A phenylalanine on a strand, just past a proline-bearing loop, marks this site on an orphan protein from Pseudoalteromonas. The binder is a helical miniprotein of 63 residues. All structures and effects on binding here are computed, not measured.

Target: MIKNPIMRVLALALCVLLSTKFANAHALPGSELTLTEQPNNTLGLKLSFALEDLIIAAPSLSSLDGAQIDQPLHAKVLNKLNNYLHSHMALLNDAQPLPITLNHAEVNLVHNSHVGFYRSVLIELSAPLNNQSELFPMSLHYDVIMHEVRNHRAIVYWQKSDSSLVKLASFSYKKPQGEPVFYVLEKQ

Starting binder: QKEAKKHEIIKGLKAAIDYQESFIKATENNGDLSEEEKAESKKFHYAMMKFYEEVLKEKEAEQ

Predicted complex (target, then binder):
């Protein structure tokens, strides 16, 4: 135990210096949400984020720490994940919700040049489109992970028919002030 | 045209409210969720319902 006040201050200062260095090197990638038009008037949503950040934000999903890499999630944890996602995201077109269906989820080992290997949760969802309305603009509510990990950021892409990506939005947590927060996704 | 668009928005808001109610019922019946998880989910869905109800009231009051 460090009893000397000067040594406690020096130890704290070292922790702060190390924390700032490691914070820059340890930031895991944020959320990526890729939207694409699929056959049969269907919007495809491909969502990914770091498993470690998910468990911090939603400790009830901690059984995912034992998930087999590249395997579909077991039904019980998938059901819990589905409830969590529907409590933290919503997509609207013309003031109507686009009901999101969870189709698949798995944990993958992924490489990032800044953090090295980390486990990512890959989630595939879909929503039906109203063929009587223009797809854009859409309104997105999204605070997955961000509600507890405030430095977690999100990027939303549109994948065009030629597979190229266009950024629709990039955001960080915004605290609600009596109403849910929505981000407008404009056609680019 | 303006009146038809307003009618479609009102219809959509009512459907959105019904959707939140359905999700709340599904949450109550979800045997995989703890009581804390149910409470968090319901809190969000009630917040969404309140938001849609306020927007609906504004749209219905427009001339």
């Amino acid at each position: 135990m460090i009893k000397n006040p000067i040594m406690r201050v020096l130890a704290l200062a070292l922790c702060v210096l190390l924390s700032t260095k490691f914070a820059n090197a340890h930031a895991l990638p944020g959320s990526e949400l890729t939207l694409t038009e699929q056959p049969n008037n269907t919007l495809g949503l491909k969502l990914s984020f770091a498993l470690e950040d998910l468990i911090i934000a939603a400790p009830s999903l901690s059984s995912l720490d034992g998930a087999q890499i590249d395997q579909p999630l077991h039904a019980k944890v998938l059901n819990k994940l589905n409830n969590y996602l529907h409590s933290h995201m919503a997509l609207l077109n013309d003031a109507q919700p686009l009901p999101i269906t969870l189709n698949h989820a798995e944990v993958n080992l992924v490489h990032n040049s800044h953090v090295g290997f980390y486990r990512s949760v890959l989630i595939e969802l879909s929503a039906p489109l109203n063929n009587q309305s223009e797809l854009f603009p859409m309104s997105l509510h999204y605070d997955v992970i961000m509600h507890e990990v405030r430095n977690h950021r999100a990027i939303v892409y549109w994948q065009k028919s030629d597979s190229s990506l266009v950024k629709l939005a990039s955001f960080s947590y915004k605290k609600p002030q009596g109403e849910p927060v929505f981000y407008v996704l404009e056609k680019q | 045209q303006k009146e038809a668009k307003k009618h479609e928005i009102i219809k959509g808001l009512k459907a959105a409210i019904d959707y939140q109610e359905s999700f709340i019922k599904a949450t109550e019946n979800n045997g995989d969720l703890s009581e804390e998880e149910k409470a968090e989910s319901k809190k969000f869905h009630y917040a969404m319902m309140k938001f849609y109800e306020e927007v609906l009231k504004e749209k219905e009051a427009e001339q």

Each design mutates the template, the best binder so far, and is compared with it. Mutated residues are the binder's, and their contact partners are the target's.

Q: Ala16, on the second helix, rests against Pro97. Glu37, on the third, hydrogen-bonds to Ser60 and forms a salt bridge with Lys80. What does Ala16→Phe + Glu37→Ile do?

A: The design ranks worse and cannot be placed reliably on the target. Crowding at 16 or the loss of polar contacts at 37 could be responsible.

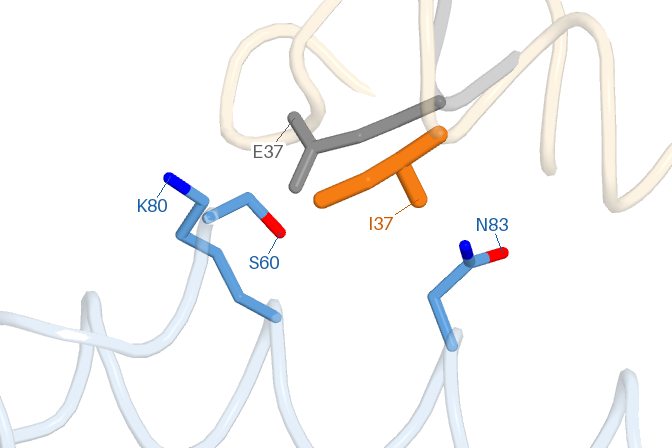
Glu37→Ile laid onto the template's pose, with the old side chain gray, the new one orange and target Ser60, Lys80 and Asn83 blue. These views use one predicted model apiece and draw its polar contacts as dashes; the text counts only contacts that most of the models share.

Q: Thr27, on the second helix, grazes Asn83, while Ser41, on the third, hydrogen-bonds to Asn83 and Ser87. How does Thr27→Ser + Ser41→Thr fare?

A: It is predicted to be neutral, so the template stays. The pose is uncertain, but both positions keep a small hydroxyl side chain, which may explain the tolerance.

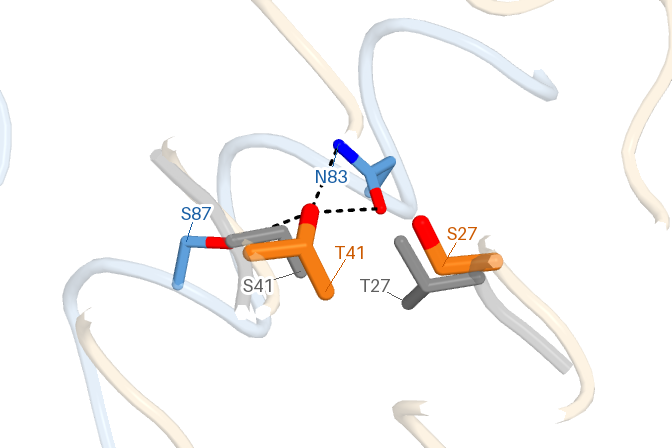
Ser41→Thr and Thr27→Ser beside target Asn83 and Ser87.

Q: Loop residue Asp32 lies against Lys76 and hydrogen-bonds to Asn79. Met48, on the third helix, meets Pro180 and Phe182, the site's phenylalanine. What about Asp32→Ser + Met48→Gln?

A: The model finds this design less likely to bind and gives no dependable pose. Glutamine may be too polar for those rings, though removing a negative charge near Lys76 could also matter.

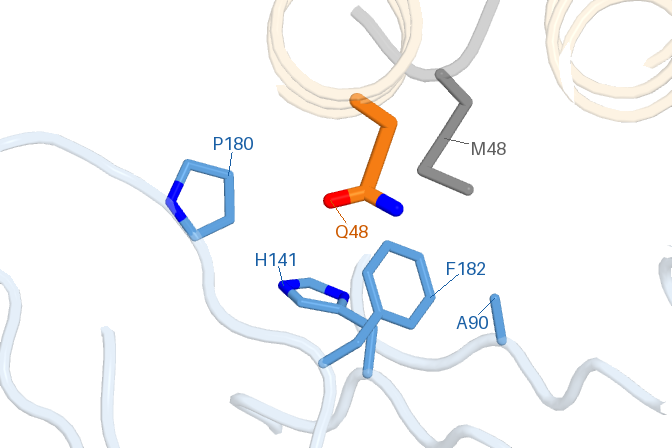
Met48→Gln among target Ala90, His141, Pro180 and Phe182.

Q: Gln1, at the binder's tip, has no lasting target contact. Does Gln1→Met matter?

A: It ranks about the same and is not kept. The placement is uncertain, and a free terminus probably has little influence.

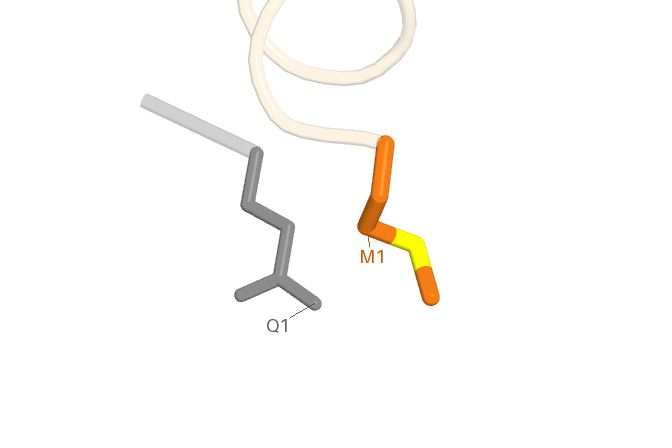
Gln1→Met, with no target residue near enough to draw.

Q: Ser41→Gln + Met48→Lys replaces the hydroxyl bonded to Asn83 and Ser87 and the side chain against Pro180 and Phe182. What follows?

A: The pair is predicted to destabilize the complex, and no clear pose emerges. Glutamine may be too long for serine's bonds, or lysine's charge may suit the nonpolar patch poorly.

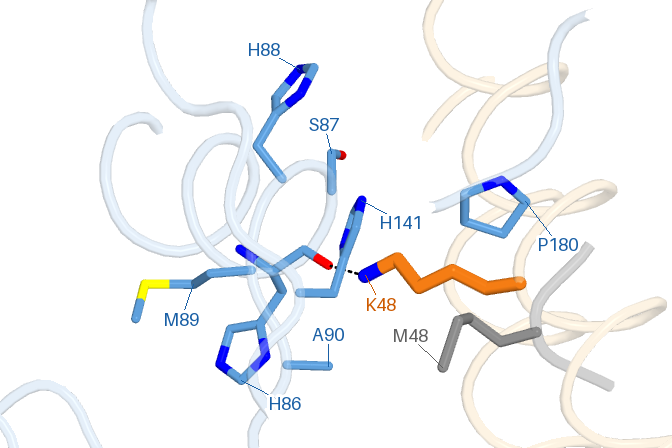
Met48→Lys near target His86, Ala90, His141 and Pro180.

Q: Glu8, in the loop after the first helix, only brushes Gln96. What does Glu8→Phe bring?

A: Its predicted effect is neutral, and the template stands. Without a reliable pose, the ring cannot be assigned a partner.

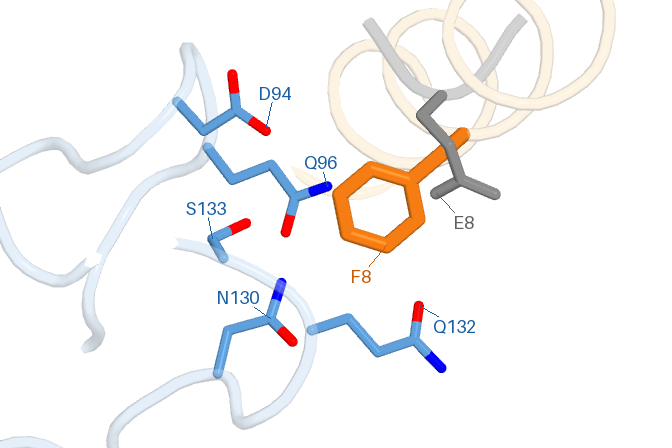
Glu8→Phe near target Asp94, Gln96, Asn130 and Gln132.

Q: Lys11, on the second helix, has no steady partner. Phe44, on the third, lies against His86, Ser87 and His141. How does Lys11→Tyr + Phe44→Leu compare?

A: It ranks worse, with its placement unresolved. Leucine may fit these polar neighbors poorly, but the tyrosine could equally be at fault.

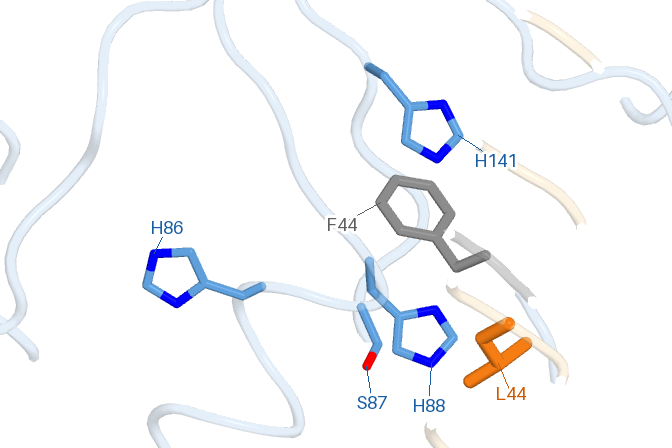
Phe44→Leu beside target His86, Ser87, His88 and His141.

Q: Glu8 skims Gln96, and Ala47, on the third helix, just reaches Pro180. What happens with Glu8→Phe + Ala47→Ile?

A: The design is more likely to bind, by the model, and becomes the template. Phe8 lies against Gln96, Asn130 and Gln132, with a backbone hydrogen bond to Gln96, while Ile47 settles against Pro180. Since Phe8 alone was neutral, isoleucine's larger nonpolar surface probably helps, either by itself or together with the ring.

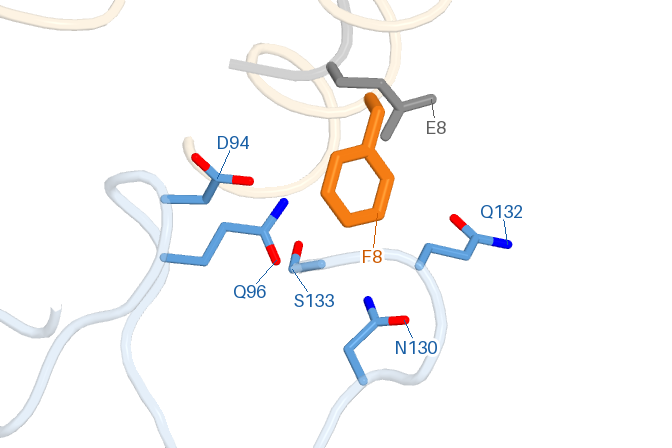
Glu8→Phe near target Gln96, Asn130 and Gln132.

Q: Loop residue Ile9 lightly touches Asp94 and Gln96, and Glu37 still pairs with Ser60 and Lys80. What does Ile9→Leu + Glu37→Ile do?

A: It ranks far worse and has no trustworthy pose. Ile37 has now appeared in two poorer designs, which suggests a nonpolar group is unwelcome there, although it was never tested alone.

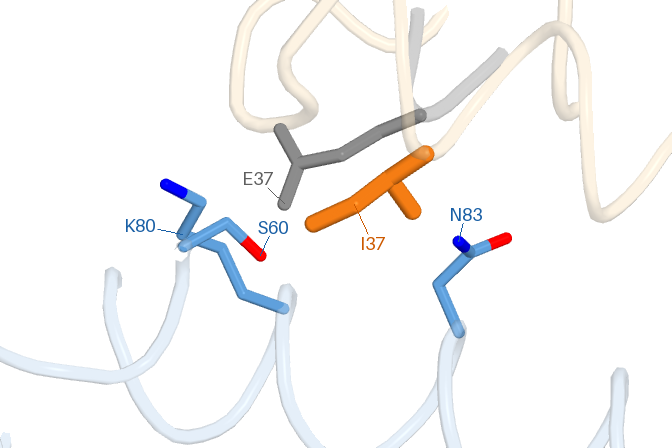
Glu37→Ile laid onto the template's pose, near target Ser60, Lys80 and Asn83.

Q: Leu33, in the loop before the third helix, leans on Lys80 and Asn83. Tyr52, on that helix, contacts Leu92. What about Leu33→Arg + Tyr52→Phe?

A: The pair is predicted to be strongly deleterious, and the pose is unresolved. Arginine may be repelled by Lys80, though the missing tyrosine hydroxyl cannot be ruled out.

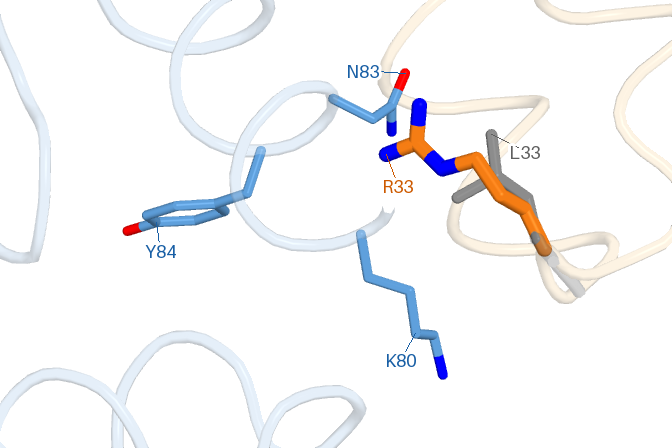
Leu33→Arg laid onto the template's pose, near target Lys80, Asn83 and Tyr84.

Q: Lys5, on the first helix, forms a salt bridge with Asp94, and Met48 rests on Pro180. How does Lys5→Val + Met48→Lys fare?

A: The model makes it far less likely to bind and cannot place it with confidence. Valine cannot form the salt bridge, and lysine again brings charge to a nonpolar surface. Either could contribute.

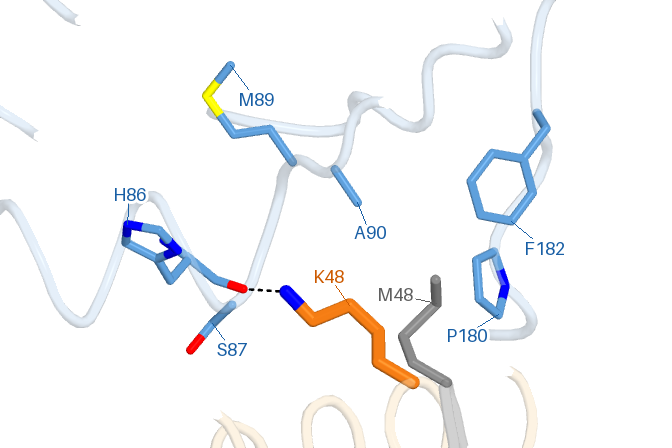
Met48→Lys near target His86, Ala90, Pro180 and Phe182.

Q: Ser41 bonds to Asn83 and Ser87, while Phe51, on the third helix, covers Pro180 and Phe182. What comes of Ser41→Arg + Phe51→Leu?

A: It is predicted to destabilize the complex greatly, with no settled pose. Arginine may be too bulky for serine's place, and leucine lacks a flat face to set against the target's rings.

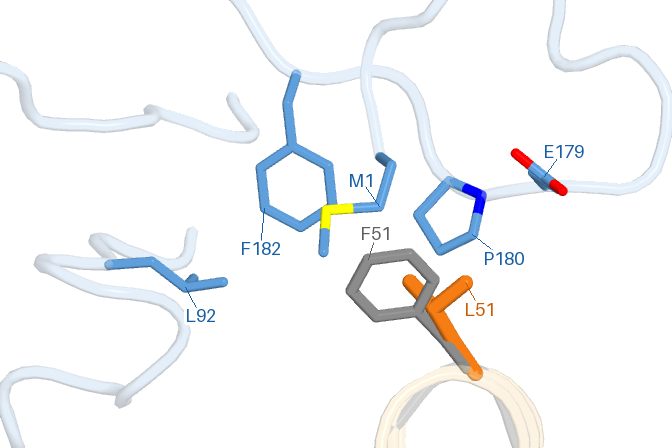
Phe51→Leu laid onto the template's pose, near target Leu92, Glu179, Pro180 and Phe182.

Q: Ile9→Thr + Phe51→Tyr alters the light touch on Asp94 and Gln96 and the ring over Pro180 and Phe182. How does it rank?

A: It ranks far better and becomes the template. Thr9 sits against Asp94 and hydrogen-bonds to its backbone, including a backbone-to-backbone bond. Tyr51 keeps both ring contacts and adds Glu179.

The binder's front end also rearranges. Ala4 meets Phe182, His7 meets Pro137, Lys5 trades Asp94 for Glu179, and Phe8 leaves Gln96 and Asn130. The new hydroxyls plausibly suit these polar edges, but neither mutation can be credited alone.

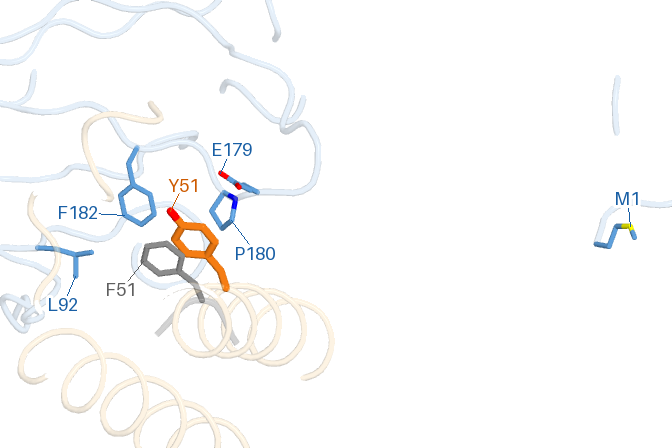
Phe51→Tyr beside target Leu92, Glu179, Pro180 and Phe182.

Q: Phe44 still lies against His86, Ser87 and His141. What does Phe44→Glu do?

A: It is predicted to be beneficial and is carried forward. Glu44 contacts Ser87 and His88. Elsewhere, binder Phe8 gains Phe182, Thr9 gains Ala95 and Ala15 gains Pro97, while Phe8 and Leu13 leave Ala95 and Lys5 loses its salt bridge.

A carboxylate may suit this serine and histidine surface better than a hydrophobic group, consistent with the earlier leucine design. No new hydrogen bond appears at 44, however, so the contacts explain the gain only partly.

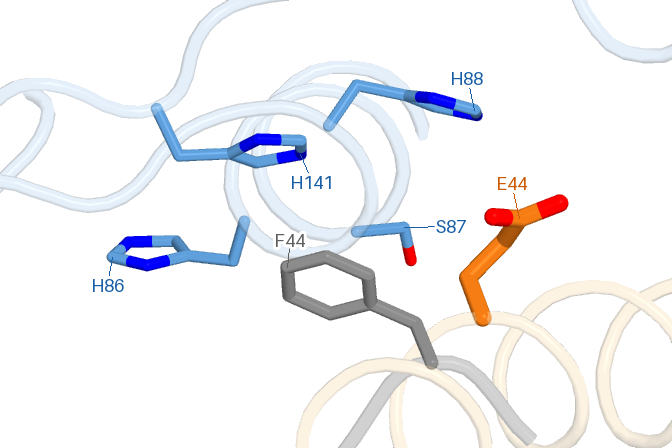
Phe44→Glu beside target His86, Ser87, His88 and His141.

Q: Lys11 now grazes Gln96, and Glu37 touches Ser60 while bridging to Lys80. What about Lys11→Pro + Glu37→Asp?

A: The predicted effect is neutral, and the template is retained. Pro11 still grazes Gln96, while the shorter Asp37 hardly reaches Ser60 and loses the salt bridge. That bridge thus seems dispensable here, perhaps because the negative charge remains.

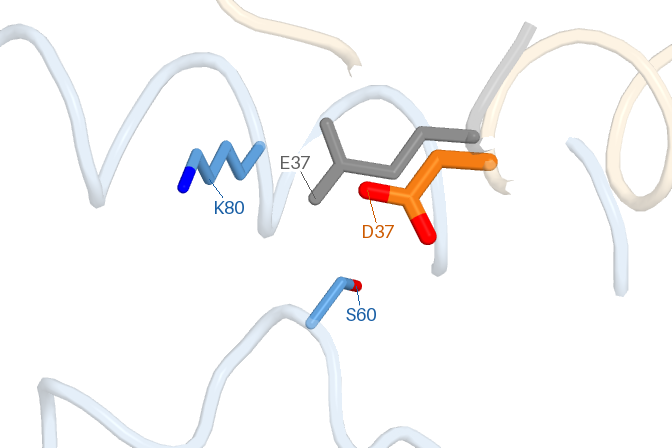
Glu37→Asp near target Ser60 and Lys80.

Q: Ala16 now makes only slight contact with Pro97. How does Ala16→Met compare?

A: It ranks far worse. Met16 reaches Leu92 and Pro97, but binder Ala4 loses Phe182 and His7 loses Pro137. Glu54 also moves away from the like-charged Glu179, evidently without compensating. The longer side chain probably displaces the first helix.

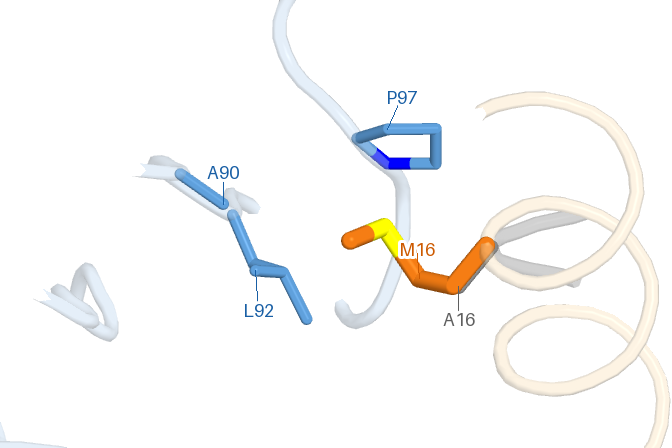
Ala16→Met near target Ala90, Leu92 and Pro97.

Q: Ala16→Phe puts a ring in place of that same methyl group by Pro97. What is the result?

A: By the model, the design is far less likely to bind. Phe16 touches Ala90, Leu92, Pro97 and Phe182, yet Ala4 and His7 lose their partners again and Thr9 leaves Ala95. Bulk here seems to buy local contact at the expense of the wider fit, which may also explain the first design.

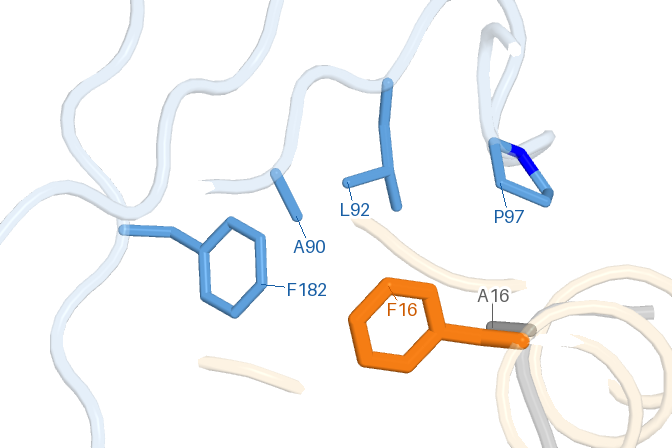
Ala16→Phe among target Ala90, Leu92, Pro97 and Phe182.

The best design carries Glu8→Phe + Ile9→Thr + Phe44→Glu + Ala47→Ile + Phe51→Tyr. It ranks far better than the start, and its interface is predicted with confidence.

Final binder: QKEAKKHFTIKGLKAAIDYQESFIKATENNGDLSEEEKAESKKEHYIMMKYYEEVLKEKEAEQ

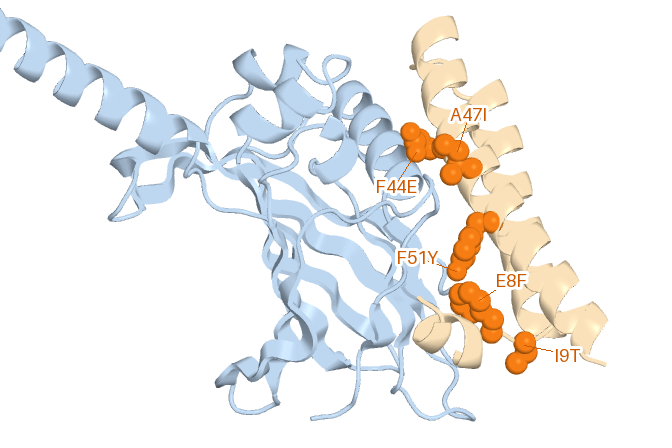
The whole final complex, with the target pale blue, the binder pale orange and the changed side chains as orange spheres.

The predictions favor nonpolar and aromatic cover for target Pro180 and Phe182, supplied by binder Ile47, Met48 and Tyr51, with Ala4, Phe8 and Tyr52 also meeting Phe182. Along the target's Ala95 to Pro99 loop, they favor threonine at binder position 9 and alanine at 16, while the unmutated Tyr19 covers the prolines.

Against the target's helix, the favored side chains are mostly polar: Asp32 by Lys76 and Asn79, an acid at 37 near Lys80, small hydroxyls at 27 and 41 by Asn83, and glutamate at 44 by Ser87 and His88. Leu33 adds nonpolar contact with Lys80 and Asn83.

The clearest thing to avoid is bulk at 16. On evidence from paired mutations only, the predictions also disfavor glutamine or lysine at 48, isoleucine at 37, long side chains at 41, arginine at 33 and loss of the ring at 51.